# Mutating a nanobody against the toxin HicA

This site on HicA, a toxin from Alphaproteobacteria, poses a problem of mixed chemistry. A loop presents a phenylalanine, a proline and an aspartate side by side, while a nearby helix contributes a glutamate. A binder has to cover the nonpolar surfaces without leaving the neighbouring acids and backbone groups short of partners.

The target: MPKRPKTKDIIKRLKSEGYVQKATEGSHKHFVHPDFPGKITVVVSKAEQSIGVLREIYRQAKWKWPPE

The starting nanobody: QVQLQESGGGLVQAGGSLRVSCAASGRTSRLYYMAWFRQAPGKEREFLAAMNIHGRTAYGDSVRGRFTISRDYAKNSVDLQLDGLRPEDTAVYYCAASEGAYRARRAEVYLYWGQGTQVTVSS

A model of the two together, with the target as the first chain:
């Protein structure tokens, strides 16, 4: 049963691991890491991400799935 | 403190392959990046590759596609596989480690350095 971290905690973790926010597009924030390719998208209008978006964030950041 | 020890350097013919390894010891739990750099005489240290604690990797542009960073759990090491070697790859290869999660390509962010291992590629 994966625990669903709050959107604010996902963003805090991304920033602590060196990701920086690029331009915001409405309810979407895009994060890039200067050392790695690609971008991670977080839907900031939601207190928690859908399970599909959450899995994609974890896959891109290589965080251990499921959340603890 | 953290100690880093490189191994695996040597002489190899152009087009050949070599694997260099970096063993880390001491208080390694705070390390975020392990990286490889190289330095040829008269040049600045050049970033080759880095791996973070999650296994994400970054490569220098000049070596992308030819060098592969990996973790060897059996040897407790972070290795760099050097393929398609050219004489211009001749250099001292250095392992480095950082506790910070930022700017892995910048040599100045790395607190711990090994002594280096010589790689010489003959034509």
């Amino acid at each position: 049963m994966p625990k669903r971290p709050k959107t604010k905690d996902i963003i805090k973790r991304l920033k602590s691991e060196g990701y920086v926010q690029k331009a915001t597009e409405g309810s979407h924030k895009h994060f890039v890491h200067p050392d790695f390719p690609g971008k991670i998208t977080v839907v900031v209008s939601k207190a928690e991400q859908s399970i599909g978006v959450l899995r994609e964030i974890y896959r891109q950041a290589k965080w251990k799935w499921p959340p603890e | 403190q953290v100690q880093l020890q490189e191994s695996g350097g040597g002489l190899v013919q152009a087009g050949g392959s070599l694997r260099v390894s970096c063993a880390a010891s001491g208080r390694t739990s705070r390390l975020y990046y392990m990286a490889w750099f190289r330095q040829a005489p008269g040049k600045e240290r050049e970033f080759l590759a880095a791996m973070n604690i999650h296994g994400r990797t970054a490569y220098g542009d000049s070596v992308r596609g030819r060098f592969t960073i990996s973790r060897d759990y059996a040897k407790n090491s972070v290795d760099l596989q050097l393929d398609g070697l050219r004489p211009e790859d001749t250099a001292v290869y250095y392992c480095a480690a950082s506790e910070g999660a930022y700017r892995a390509r910048r040599a100045e962010v790395y607190l711990y350095w090994g002594q280096g291992t010589q790689v010489t590629v003959s034509s």

Nothing here has been measured: all structures and binding effects are computed. Numbering runs sequentially along each chain, with no antibody numbering scheme. Mutations are always in the nanobody, mainly across its binding loops, CDR1, CDR2 and CDR3. Each mutant is built on and compared with the baseline, the best design so far.

## Proline in place of Asn52, tyrosine in place of Arg56

In silico, this mutant's affinity declines relative to the baseline. In CDR2, Asn52 rests against the target's Phe36, while Arg56 hydrogen-bonds to the target's Tyr19 and the backbone of Pro37 and Gln60. The mutant has no reliable docked position. Tyrosine may be unable to reproduce arginine's flexible reach, or proline may distort the loop.

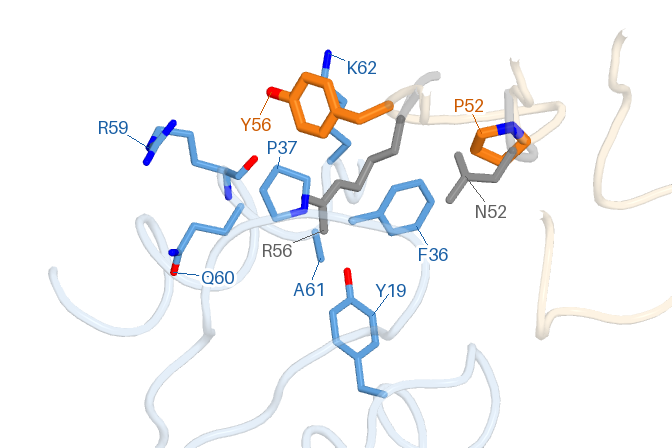
Pro52 and Tyr56 overlaid on the baseline pose near the target's Tyr19, Phe36 and Gln60, with old side chains gray, new ones orange and target residues blue. Only one of the repeated predictions is pictured each time, with dashes for its possible hydrogen bonds; the text follows the consensus of the predictions, so the two can differ.

## Phenylalanine in place of Ala101, tryptophan in place of Ala104

Once Phe101 and Trp104 are in the sequence, predicted affinity is lower. Both CDR3 alanines lie close to the target, hydrogen-bonding through their backbone to its His33 and Asp35, respectively. The mutant cannot be placed with confidence, perhaps because there is no room for one or both rings.

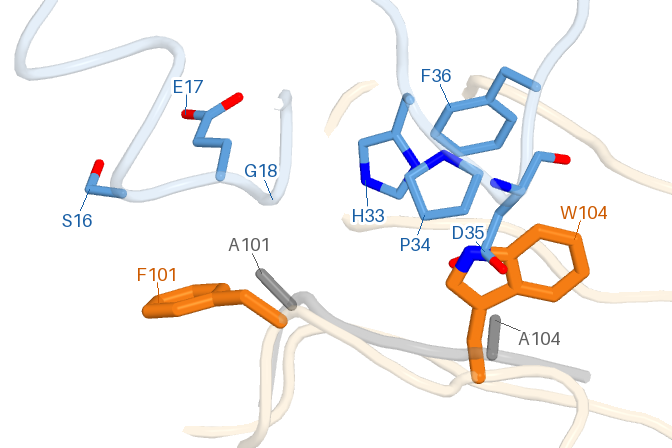
Phe101 and Trp104 overlaid on the baseline pose beside the target's Glu17, His33 and Asp35.

## Isoleucine in place of His54, methionine in place of Thr57

With Ile54 and Met57, the model suggests that the nanobody may well bind less avidly. In CDR2, His54 hydrogen-bonds to the target's Glu17 and lies against Lys62 and Trp63; Thr57 only grazes the target's Phe36. No dependable pose emerges. Isoleucine's side chain cannot hydrogen-bond, making it the likelier cause, though methionine may contribute.

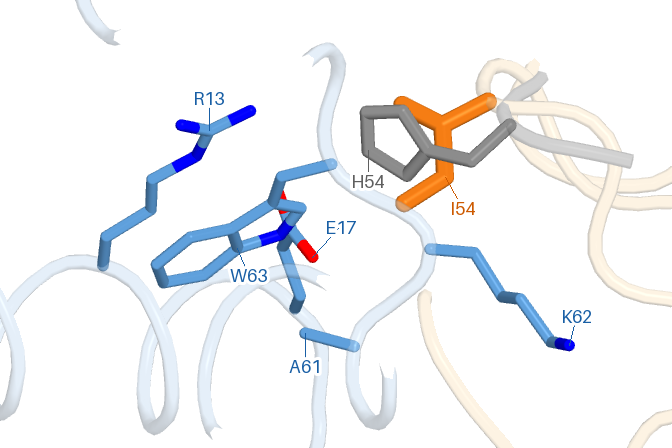
Ile54 near the target's Glu17, Lys62 and Trp63.

## Aspartate in place of Asn52, valine in place of Ala58

What Asp52 and Val58 do, basically, is boost predicted binding. Both CDR2 positions touch the target's Phe36 before and after, and valine plausibly covers more of the ring than alanine does. The gain belongs to the pair, and comes even though Arg56 loses its hydrogen bonds to the target's backbone. This mutant becomes the baseline.

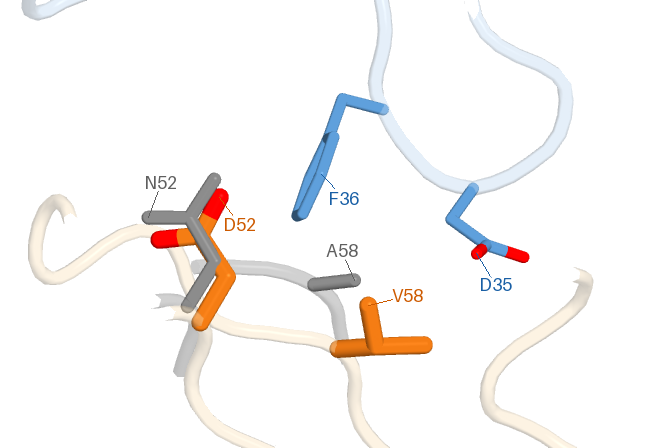
Asp52 and Val58 beside the target's Asp35 and Phe36.

## Glutamine in place of His54, tyrosine in place of Arg56

Against the baseline, this mutant is computed to be far weaker. His54 hydrogen-bonds to the target's Glu17 and Lys62 backbone, and Arg56 to its Tyr19. With both replaced, the pose becomes uncertain. Glutamine can hydrogen-bond but lacks histidine's ring, and tyrosine lacks arginine's charge and flexibility; either difference could matter.

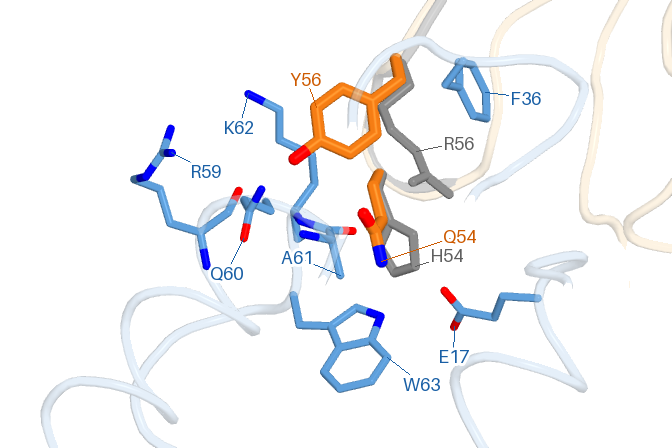
Gln54 and Tyr56 overlaid on the baseline pose near the target's Glu17, Phe36, Lys62 and Trp63.

## Valine in place of Tyr102

Modelled in complex with HicA, the Val102 mutant is seemingly a stronger binder. In the baseline, this CDR3 tyrosine merely brushes the target's Asp35, whereas valine settles against the target's Gly18 and Pro34. A compact side chain appears to fit this shallow surface better than a long aromatic one. Val102 is carried forward.

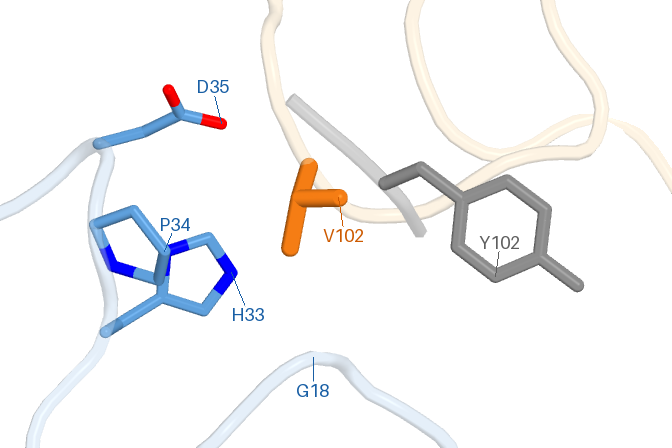
Val102 beside the target's Gly18, Pro34 and Asp35.

## Phenylalanine in place of Tyr33, tyrosine in place of Arg103

In silico, this mutant's affinity is on par with the baseline. In CDR1, Phe33 keeps tyrosine's contact with the target's Phe36 but gives up the hydrogen bond and packing with Asp35. In CDR3, Tyr103 keeps the backbone hydrogen bond to the target's Asp35 and adds contact with Pro34. The effects may be small or may cancel, and neither mutation is adopted here.

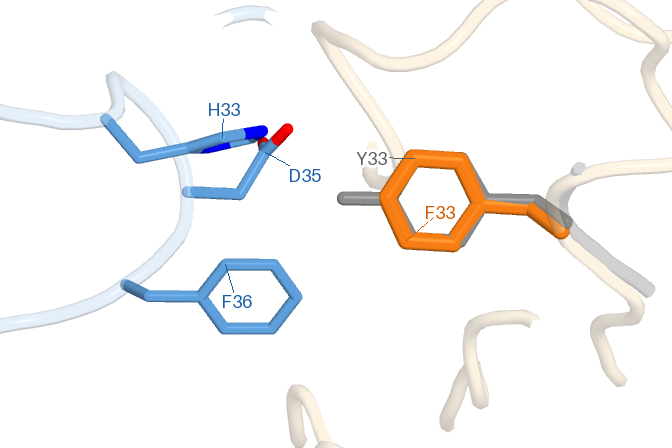
Phe33 beside the target's His33, Asp35 and Phe36.

## Proline in place of Ala101, threonine in place of Val102

Once Pro101 and Thr102 are in the sequence, predicted affinity is essentially unchanged. Proline preserves alanine's contacts with the target's Glu17 and His33 and also reaches Gly18. Threonine, shaped much like valine, covers the same target residues, Gly18 and Pro34. Compact replacements seem tolerated, but the baseline stays.

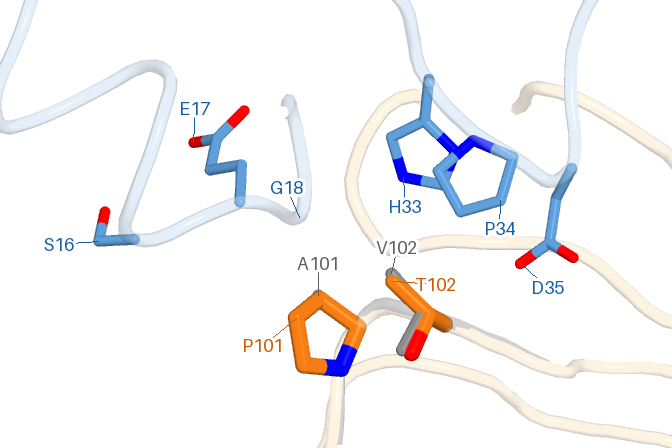
Pro101 and Thr102 near the target's Glu17, Gly18, His33 and Pro34.

## Methionine in place of Tyr33, threonine in place of Ala104

With Met33 and Thr104, the nanobody is expected to bind far less avidly, and its placement is unresolved. Tyr33 lies against the target's Phe36 and hydrogen-bonds to Asp35, which Ala104's backbone also engages. Methionine removes a flat ring, and branched threonine may crowd that backbone bond. Their shares of the loss cannot be separated.

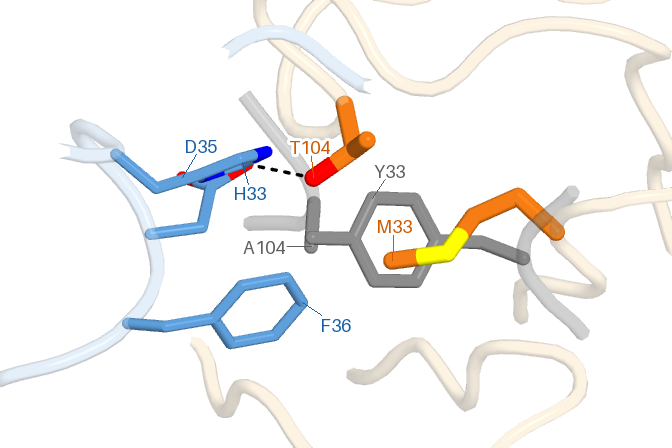
Met33 and Thr104 near the target's Asp35 and Phe36.

## Alanine in place of Val102, tyrosine in place of Arg103

In the model, Ala102 and Tyr103 together boost binding. Alanine lets go of the target's Gly18 but still touches Pro34. Tyrosine adds its own contact with that proline, a good partner for aromatic rings, and retains the backbone hydrogen bond to the target's Asp35. Tyr103 brought no predicted gain alongside Phe33, so its value may depend on its company. Both mutations join the baseline.

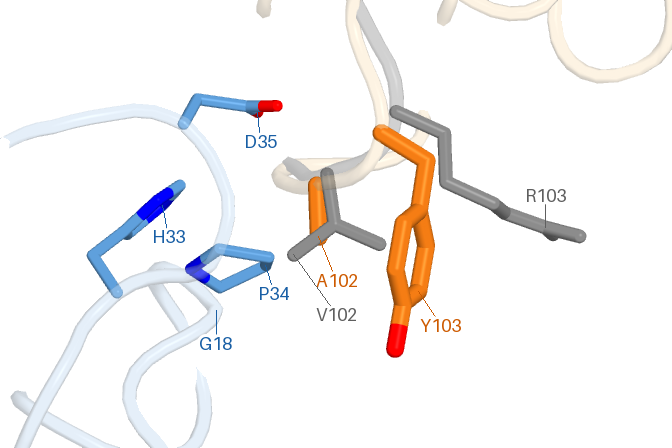
Ala102 and Tyr103 beside the target's Gly18, Pro34 and Asp35.

## Tyrosine in place of Asp52, methionine in place of Tyr103

Next to the baseline, this mutant is predicted to be much weaker. Yet Tyr52 keeps the contact with the target's Phe36, reaches His33 and hydrogen-bonds to Asp35. Met103 touches the same target residues as the tyrosine it replaces, and Arg56 regains a bond to the target's Gln60 backbone. The contacts do not explain the loss, a reminder that adding them need not improve a design.

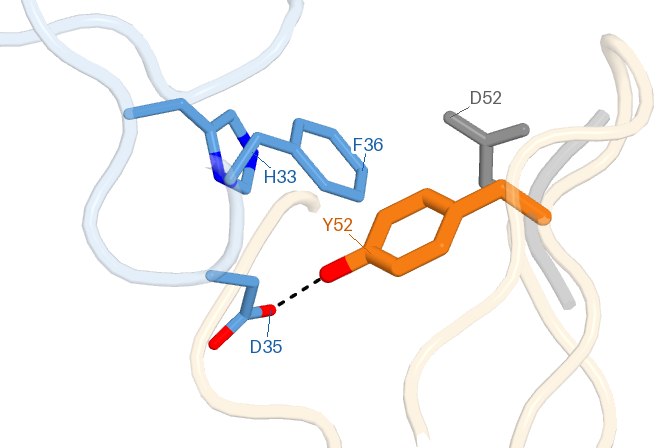
Tyr52 beside the target's His33, Asp35 and Phe36.

## Phenylalanine in place of Tyr32, asparagine in place of Asp52

Modelled on the target, this mutant seems no different as a binder. In CDR1, Phe32 lies against the target's Glu17 as tyrosine does, suggesting that the hydroxyl is dispensable. Asn52 and Tyr33 ease away from the target's Phe36, while Arg56 bonds to its Gln60 backbone. A charge at position 52 does not appear essential. The baseline is retained.

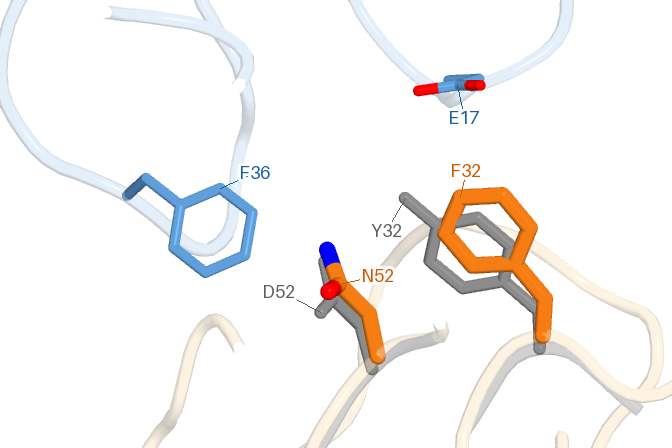
Phe32 and Asn52 near the target's Glu17 and Phe36.

## Phenylalanine in place of Tyr33, glutamine in place of Leu111

In silico, this mutant's affinity improves over the baseline. Phe33 stays against the target's Phe36 without the hydrogen bond to Asp35, so the ring seems to matter more than the hydroxyl. Position 111, in CDR3, makes no lasting target contact with either residue. The contacts leave the gain unexplained, and both mutations are carried forward.

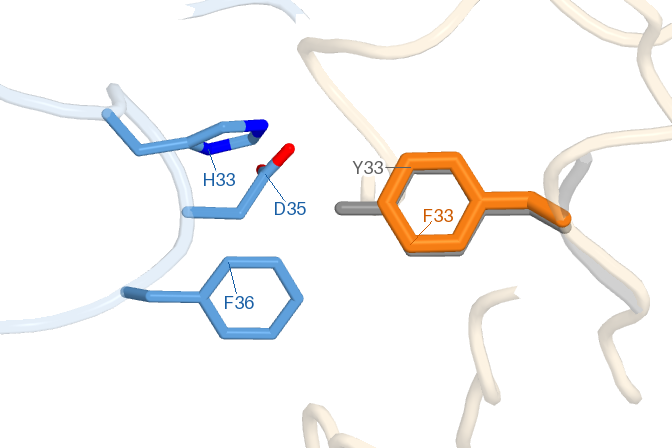
Phe33 near the target's Asp35 and Phe36.

## Asparagine in place of His54, aspartate in place of Thr57

Once Asn54 and Asp57 are in the sequence, computed affinity is lower. Asparagine keeps the hydrogen bond to the target's Glu17 and the contact with Lys62, but loses histidine's packing against Glu17 and Trp63. Asp57, like threonine, only skims the target's Phe36, and Val58 slips off that ring. Keeping the hydrogen bond may not be enough when the surrounding packing thins.

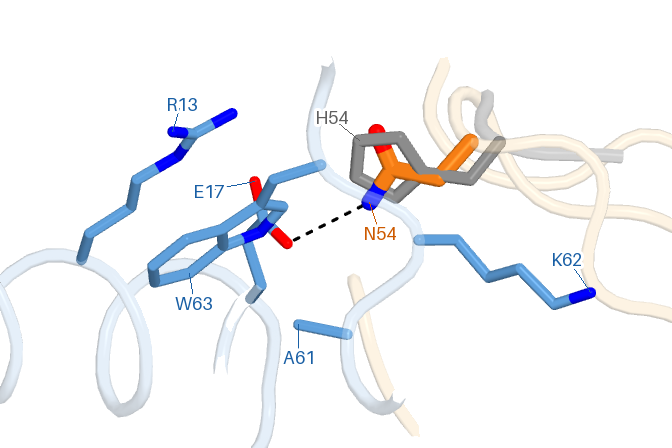
Asn54 near the target's Glu17, Lys62 and Trp63.

## Aspartate in place of Phe33, tryptophan in place of Val58

With Asp33 and Trp58, the nanobody is predicted to bind far less avidly. Both original side chains cover the target's Phe36, and the mutant finds no convincing pose. Aspartate would put a negative charge against a nonpolar ring and near the target's Asp35, while tryptophan may be too large for valine's space.

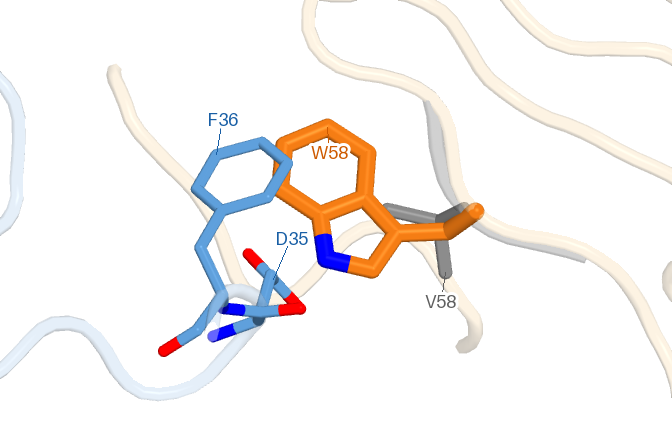
Trp58 overlaid on the baseline pose beside the target's Asp35 and Phe36.

## Tryptophan in place of Tyr32, asparagine in place of Ala101

What Trp32 and Asn101 do, according to the model, is reduce binding. Both still touch the target's Glu17, and Asn101 keeps the backbone bond to the target's His33 while adding a hydrogen bond to the Ser16 backbone. The contacts offer no clear cause, although two larger side chains might crowd the glutamate. Neither is kept.

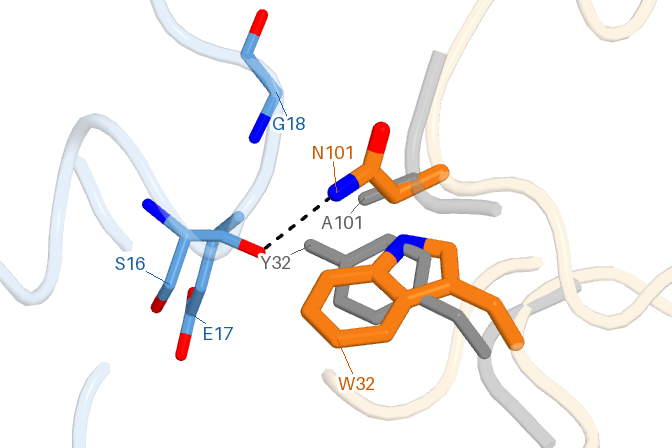
Trp32 and Asn101 beside the target's Ser16, Glu17 and Gly18.

## The final design and what HicA asks of a binder

The best design carries Phe33, Asp52, Val58, Ala102, Tyr103 and Gln111. It is predicted to bind far better than the starting nanobody, with moderate confidence in the modelled interface.

Its sequence: QVQLQESGGGLVQAGGSLRVSCAASGRTSRLYFMAWFRQAPGKEREFLAAMDIHGRTVYGDSVRGRFTISRDYAKNSVDLQLDGLRPEDTAVYYCAASEGAAYARRAEVYQYWGQGTQVTVSS

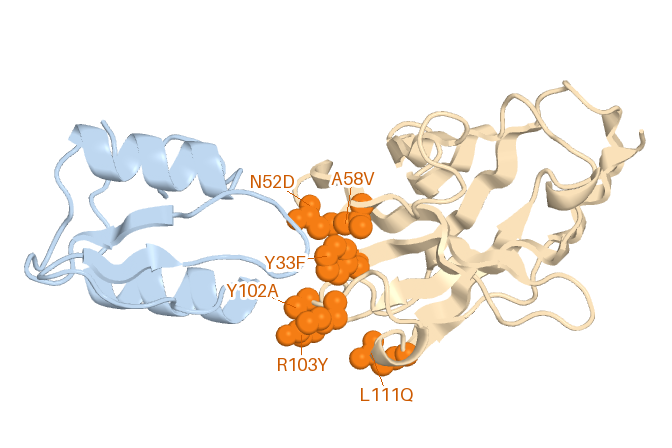
The whole final complex, with the target pale blue, the nanobody pale orange and side chains that differ from the start as orange spheres.

The predictions favor surrounding the target's Phe36 with an aromatic ring at binder position 33, a modest nonpolar side chain at 58 and a short one, aspartate or asparagine, at 52. They favor keeping His54, which hydrogen-bonds to the target's Glu17 and packs against Lys62 and Trp63, and Arg56, which bonds to the target's Tyr19. Tyrosine or phenylalanine at binder position 32 suits the contact with Glu17.

In CDR3, the predictions favor compact residues at 101, 102 and 104, with tyrosine at 103 against the target's Pro34. The backbone of this loop supplies hydrogen bonds to the target's His33 and Asp35, and probably needs to stay close to them.

The changes to avoid are replacing His54 or Arg56, removing the ring at 33, enlarging Ala104, and putting large rings at 52, 58 or 101. Each appears only in paired mutations, so these warnings are less certain than the predicted preference for valine over tyrosine at 102, which rests on a single change.